Side-chain swaps in a nanobody against a bacterial antibiotic biosynthesis monooxygenase

The target, antibiotic biosynthesis monooxygenase: MTVITAVLEAHPGREAELETELRKLVAQVAQEPGALEYTLHRAPDHASRFYFYERYRDQAAVDAHWATPYFKHFLDCVPELCATPPVVKFYESLSAIHEHRRA

The starting nanobody, numbered sequentially along its chain: QVQLVESGGGLVQAGGSLRLSCAASGYTDSVFYMGWFRQAPGKEREGVAAMFGGGSPPLYADSVKGRFTISRDKGKNTVYLQMDSLKPEDTATYYCAAIFTSGGRLTKEQWGQGTQVTVSS

Modelled complex:
């Protein structure tokens, strides 16, 4: 299981456009069988800062995501929409709350 | 095992230029992501310039657009940062970071130890 985080900063005035593109990306990733979580967040005190928490079954799932045409298209948009290079980091899960559905 | 080594930092007067290099050793396949980050004392590390593999356009922080140029040697895992029209605000430790492919798999992010850039007024 591979965890990836990404921080993106929108250009001033491009926050809504970046969010629109990021939401489209989430919808496309939802169809990837190896993508277990792909959660888009926005910093509540920094309207231009977006954060992904991504969880993939294995390395093959990460490689499949990376190879998709819609991800490549998104990368081509990043220089226009993002004020700084995204920060991408990889993690191993060490411990987590086991969550049984109580709702 | 990939290691990243930065070079080219130093002291320069405002308006001057520096060229940073980042050489990767132990490279096996291709670059997924390679770029430059910087950190001034008491500040968060921030992205400066980056390239993805596969021919996507370079990315630049707004604060350095038009002044800094990222480039990469074809056939080598060396990335450069040409820094022109330097300002005191560019003073920071500059780090190279990369994610590679190896055996068809993405590596974890790799970071260099950093090189100091100091721009005096």
């Amino acid at each position: 299981m591979t965890v990836i985080t990404a921080v993106l900063e929108a250009h001033p005035g491009r926050e809504a456009e970046l969010e629109t593109e990021l939401r489209k990306l989430v919808a496309q990733v939802a169809q990837e069988p190896g993508a277990l979580e792909y959660t888009l967040h926005r910093a509540p005190d920094h309207a231009s800062r977006f954060y992904f928490y991504e969880r993939y079954r294995d390395q093959a799932a990460v490689d499949a995501h990376w190879a998709t045409p819609y991800f490549k298209h998104f990368l081509d948009c990043v220089p226009e929409l993002c004020a700084t290079p995204p920060v991408v980091k990889f993690y191993e899960s060490l411990s987590a709350i086991h969550e049984h559905r109580r709702a | 095992q990939v290691q990243l080594v930065e070079s080219g930092g130093g002291l320069v007067q405002a308006g001057g230029s520096l060229r940073l290099s980042c050489a990767a050793s132990g490279y096996t396949d291709s670059v997924f992501y390679m770029g430059w980050f910087r950190q001034a004392p008491g500040k968060e590390r921030e992205g400066v310039a980056a390239m993805f593999g596969g021919g996507s356009p370079p990315l630049y922080a707004d604060s350095v657009k038009g002044r800094f140029t990222i480039s990469r040697d074809k056939g080598k895992n060396t990335v450069y940062l040409q820094m022109d029209s330097l300002k005191p605000e560019d003073t920071a430790t500059y780090y190279c970071a990369a994610i590679f492919t190896s055996g068809g798999r993405l590596t974890k992010e790799q970071w260099g130890q950093g090189t100091q850039v100091t721009v005096s007024s």

All structures and binding outcomes here are computational predictions, and none has been measured.

The first step changed the starting nanobody, the initial template, from Gly54 to Glu in CDR2 and Ile99 to Val in CDR3. Predicted affinity fell. Gly54 had grazed the target's Lys72, while Ile99 had packed against its Val88 and Phe90. Shorter valine may reach these hydrophobic residues less well, but the variant could not be placed reliably.

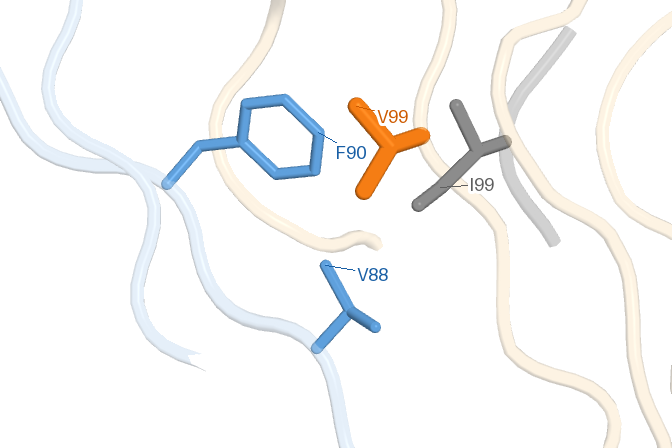
Ile99 to Val beside the target's Val88 and Phe90, with the old side chain gray, the new one orange and target residues blue. The close-ups each come from a single predicted structure, whose polar contacts are dashed; the discussion ignores those that don't recur across predictions.

Pro57 to Tyr in CDR2 was then paired with Ile99 to Val, and the result was expected to be a weaker binder. Pro57 had rested on the target's Pro79. No dependable pose emerged, and the shared valine swap became a suspect.

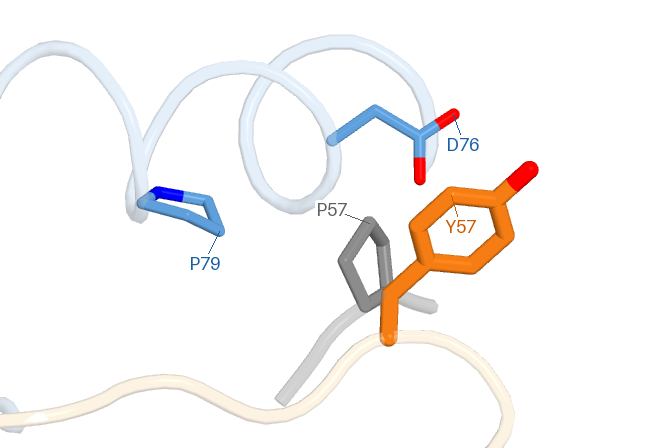
Pro57 to Tyr, laid onto the template's pose, near the target's Asp76 and Pro79.

With Phe32 to Thr in CDR1 and Leu106 to Asp in CDR3, predicted affinity stayed about level. Both old side chains had packed on the target's Trp66. In a shifted pose, Thr32 met the target's Gln59 and Asp106 had no steady partner. The binder's Tyr33 and Phe52 now covered Trp66, perhaps compensating. The template was unchanged.

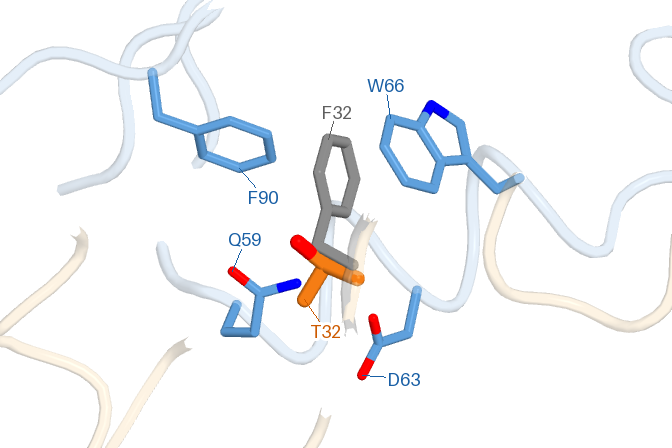
Phe32 to Thr, with the old binder laid onto the new pose, near the target's Gln59, Asp63, Trp66 and Phe90.

Swapping Tyr33 to Lys in CDR1 and Thr101 to Trp in CDR3 lowered predicted affinity. Tyr33 had hydrogen-bonded to the backbone of the target's Pro86, whereas Thr101 had no stable contact. Either the lost ring or the added bulk could have mattered, and the pose was too uncertain to tell.

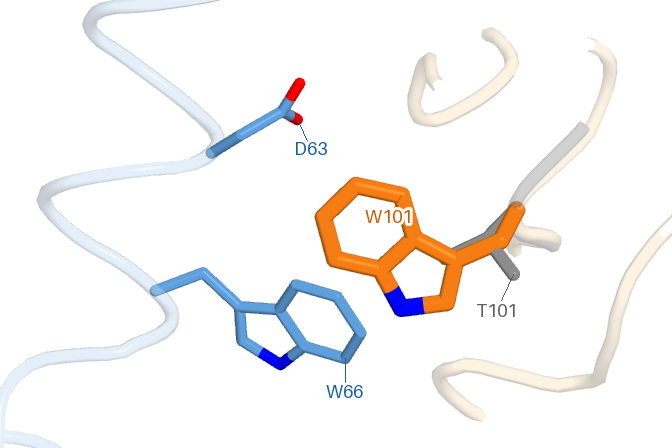
Thr101 to Trp, laid onto the template's pose, near the target's Asp63 and Trp66.

Next came Val31 to Thr in CDR1 with Leu106 to Ile. This design was expected to be a stronger binder and became the template. Position 31 made no steady contact in either form. Leu106 had packed on the target's Val62 and Trp66; Ile106 kept Trp66 and added backbone hydrogen bonding to Gln59 and Asp63. Isoleucine branches closer to the backbone and may have repositioned the loop, although contacts elsewhere changed too.

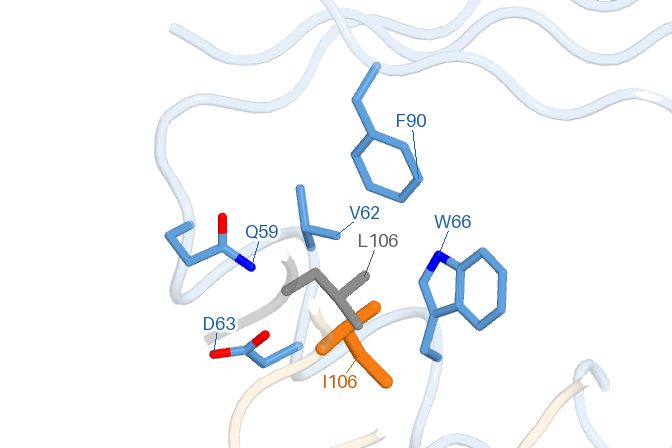
Leu106 to Ile among the target's Gln59, Val62, Asp63, Trp66 and Phe90.

When Tyr33 to Met joined Glu109 to Leu in CDR3, predicted affinity fell sharply. In the new template, Tyr33 had packed on the target's Pro85, and Glu109 had lain against its Lys89 and Phe90, hydrogen-bonding to the latter's backbone. Leucine's side chain can neither form such bonds nor complement lysine's charge, a plausible cost, though no reliable pose confirmed it.

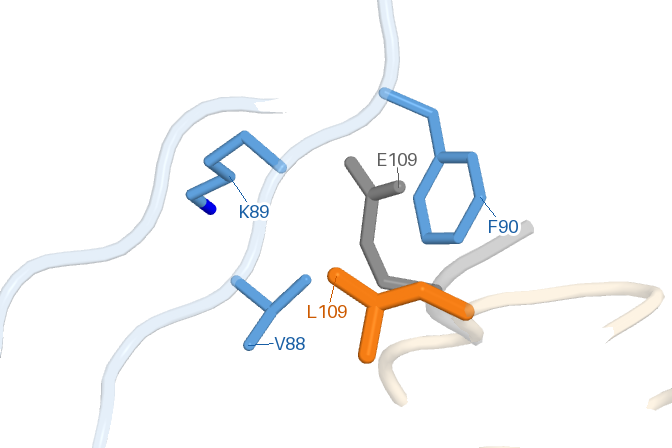
Glu109 to Leu, laid onto the template's pose, beside the target's Val88, Lys89 and Phe90.

Ala50 to Leu with Gly54 to Glu, both in CDR2, gave what was expected to be a much weaker binder, with no settled pose. Ala50 had packed on the target's Pro85, where leucine might not fit. Gly54 had brushed the target's Asp76, which could repel a glutamate.

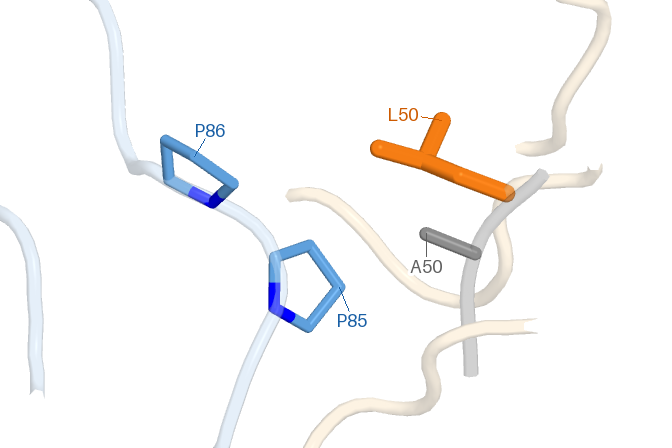
Ala50 to Leu beside the target's Pro85 and Pro86.

Another CDR2 step combined Ala50 to Leu with Leu59 to Phe. Predicted affinity again fell steeply. Leu59 had sat against the target's Val78, Pro79, Cys82, Thr84 and Pro85. Enlarging both residues that touched Pro85 might have crowded it, but the model offered no trustworthy placement.

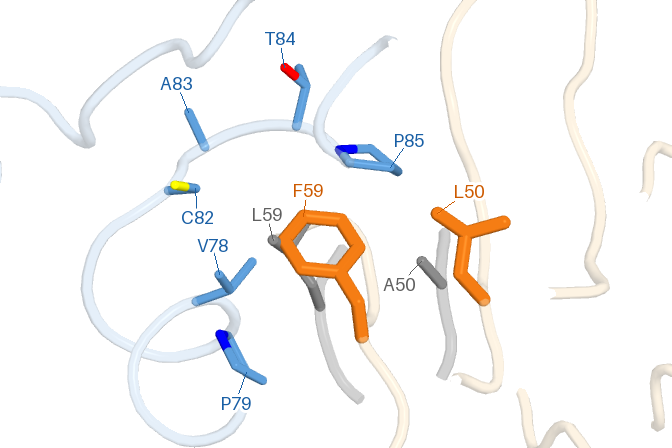
Leu59 to Phe and Ala50 to Leu near the target's Val78, Pro79 and Cys82 through Pro85.

Pairing Ala50 to Leu with Ile99 to Val also brought a large fall in predicted affinity. Ile99 had been packing on the target's Trp66 and Val88, and Ala50 on Pro85. With the pose unresolved, the two swaps' effects could not be separated.

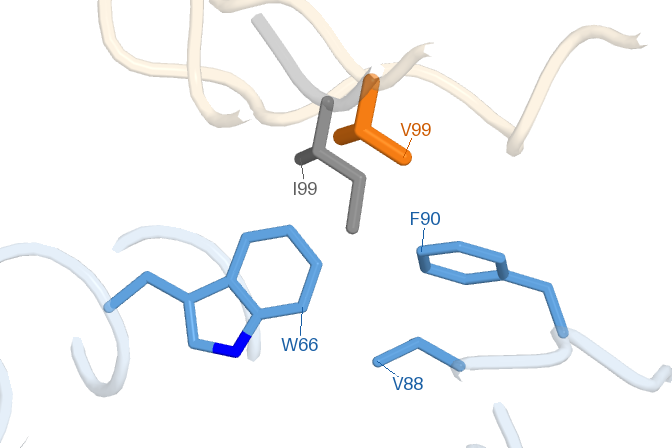
Ile99 to Val near the target's Trp66, Val88 and Phe90.

Pro57 to Tyr and Leu59 to Phe were then tried together. Predicted affinity rose greatly, and both entered the template. Pro57 had only skimmed the target's Pro79, whereas Tyr57 packed on it and on Asp76. Phe59 kept leucine's contacts with the target's Val78, Pro79, Cys82 and Pro85, trading Thr84 for Pro86. Aromatic faces stack well on proline rings, which may explain the gain. The binder's Ser56 also gained a backbone hydrogen bond to the target's Asp76, and framework Asp62 regained hydrogen bonds to the target's His11 and Ala83. Each swap had earlier appeared in a poorer design, which cast suspicion on its former partner.

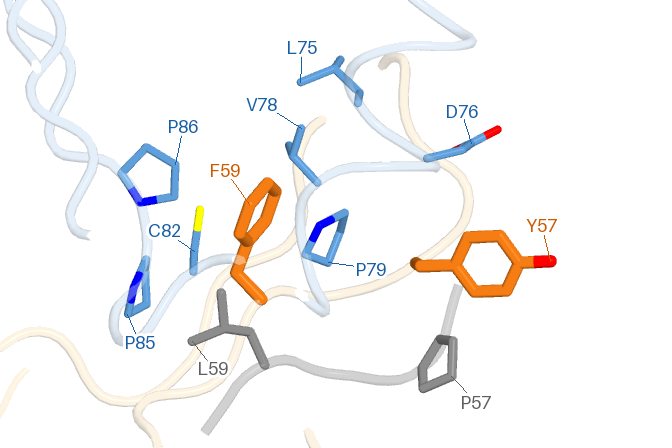
Leu59 to Phe and Pro57 to Tyr among the target's Leu75, Asp76, Val78, Pro79, Cys82, Pro85 and Pro86.

On this template, Ala50 to Leu with Ile99 to Val was expected to be a far weaker binder. Ala50 had still touched the target's Pro85, and Ile99 its Phe90. The new aromatic rings did not rescue the pair, whose placement remained uncertain.

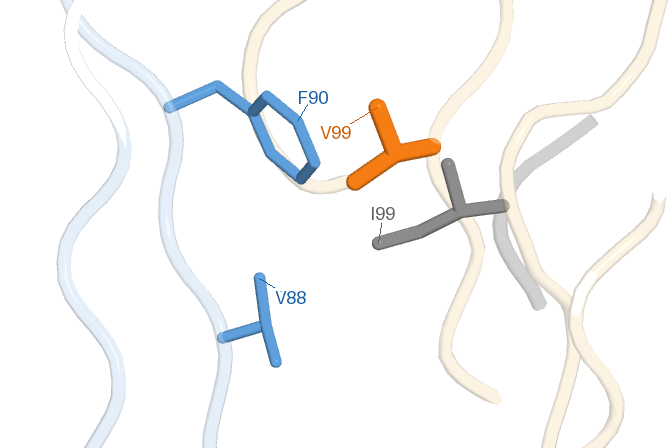
Ile99 to Val beside the target's Val88 and Phe90.

Ala50 to Leu with Gly54 to Glu was revisited too, and predicted affinity dropped heavily. Gly54 had lightly touched the target's Lys72 and Leu75. Glutamate might have paired with that lysine, but no credible pose formed.

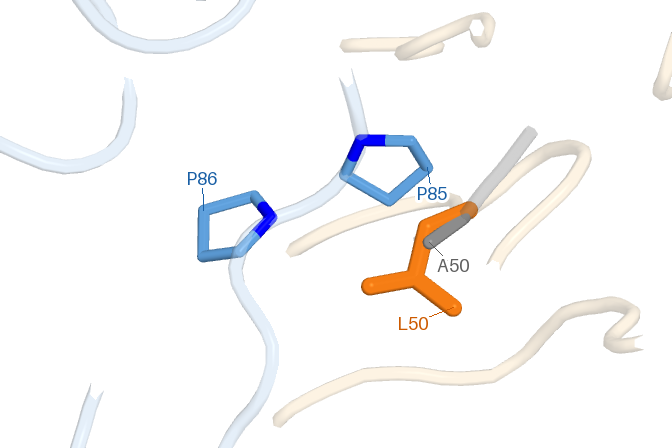
Ala50 to Leu near the target's Pro85 and Pro86.

Predicted affinity also fell with Ala50 to Leu plus Gly53 to Ala in CDR2. Position 53 had no steady contact before or after. Leu50 still packed on the target's Pro85, but the pose shifted and the binder's Phe59 lost the target's Val78, Pro79 and Cys82. This suggested that extra bulk at 50 levered Phe59 off its patch.

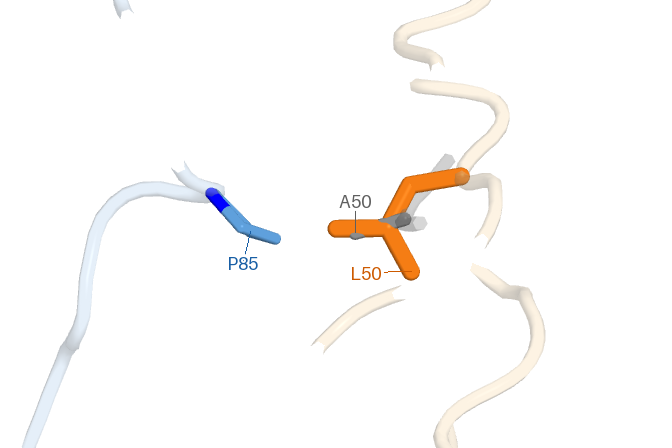
Ala50 to Leu beside the target's Pro85.

Tyr57 to Lys with Ile106 to Gly produced a design expected to be a much weaker binder. Lys57 packed on the target's Asp76 and made a backbone hydrogen bond to it, but lost tyrosine's contact with Pro79. Ile106 had packed on the target's Gln59 and Phe90; glycine only grazed Gln59. As the pose moved, the binder's Ala50 and Phe59 also lost contacts. Placing a positive charge near Asp76 apparently did not offset the lost packing.

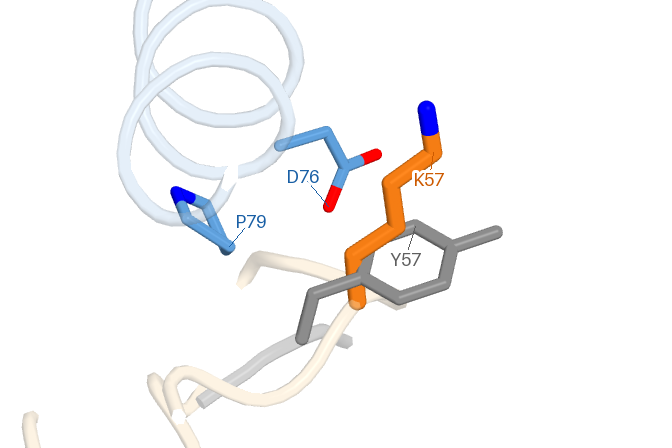
Tyr57 to Lys beside the target's Asp76 and Pro79.

After Gly54 to Ala and Gly104 to Arg in CDR3, predicted affinity rose, and this became the template. Where Gly54 had made only glancing contact, Ala54 packed on the target's Lys72 and formed a backbone hydrogen bond to it. Position 104 stayed peripheral, brushing the target's Gln59 instead of Asp63, while the binder's Thr101 gained the target's Trp66. The contacts pointed toward alanine, though neither swap was tested alone.

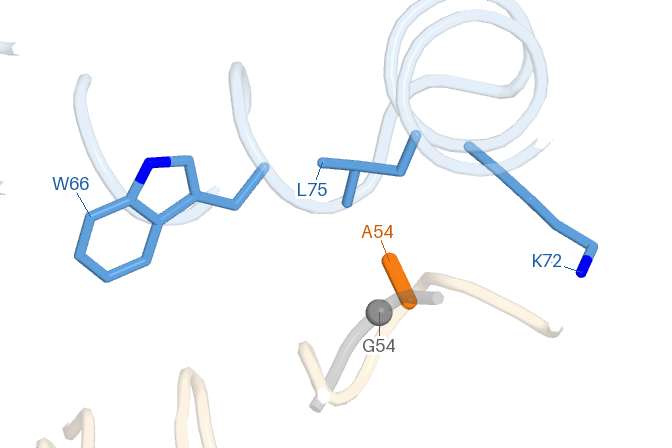
Gly54 to Ala near the target's Trp66, Lys72 and Leu75.

Reverting Phe59 to Leu and Ile106 to Leu was expected to give a far weaker binder, and left no reliable pose. Phe59 had covered the target's proline-rich patch, while Ile106 had by then only skimmed its Gln59. The lost ring seemed the likelier cause, though position 106 might also have shaped its loop.

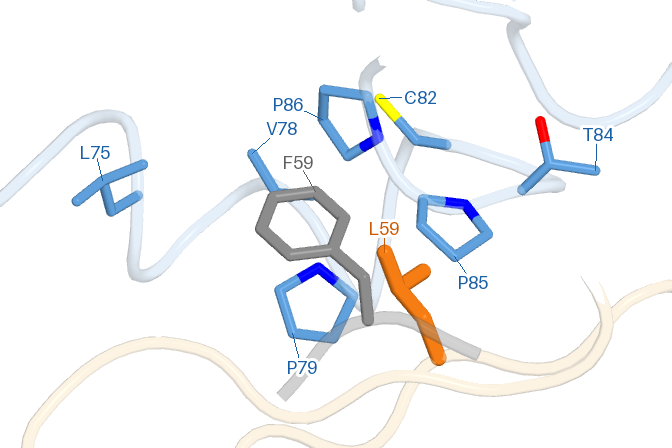
Phe59 to Leu among the target's Leu75, Val78, Pro79, Cys82, Thr84, Pro85 and Pro86.

The best design overall carried Thr31, Ala54, Tyr57, Phe59, Arg104 and Ile106. It had a confidently modelled interface and was expected to be a much stronger binder than the start.

Its sequence: QVQLVESGGGLVQAGGSLRLSCAASGYTDSTFYMGWFRQAPGKEREGVAAMFGAGSYPFYADSVKGRFTISRDKGKNTVYLQMDSLKPEDTATYYCAAIFTSGRRITKEQWGQGTQVTVSS

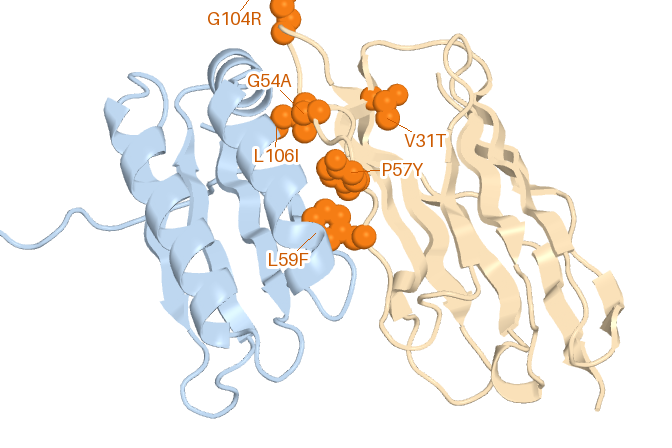
The whole final complex, with the target pale blue, the binder pale orange and side chains that differ from the start as orange spheres.

For this target, the predictions favored an interface centered on CDR2. They preferred aromatic rings at binder positions 57 and 59, over the target's Pro79 and the surrounding Val78, Cys82, Pro85 and Pro86, and small alanines at 50 and 54, against its Pro85 and Lys72. Further hydrophobic packing came from the binder's Phe32 on the target's Trp66 and Phe71, Phe52 on Leu75 and Pro86, and Ile99 on Phe90. Polar anchors joined the binder's Ser56 to the target's Asp76, Asp62 to His11 and Ala83, and Glu109, through a salt bridge, to Lys89. Isoleucine was favored at binder position 106, though its final contacts did not explain why.

The predictions argued against leucine at binder position 50, glutamate at 54, valine at 99, replacing Tyr33 or Glu109, and removing the rings at 57 and 59. Because swaps always came in pairs, the warnings that recurred with different partners deserve the most weight.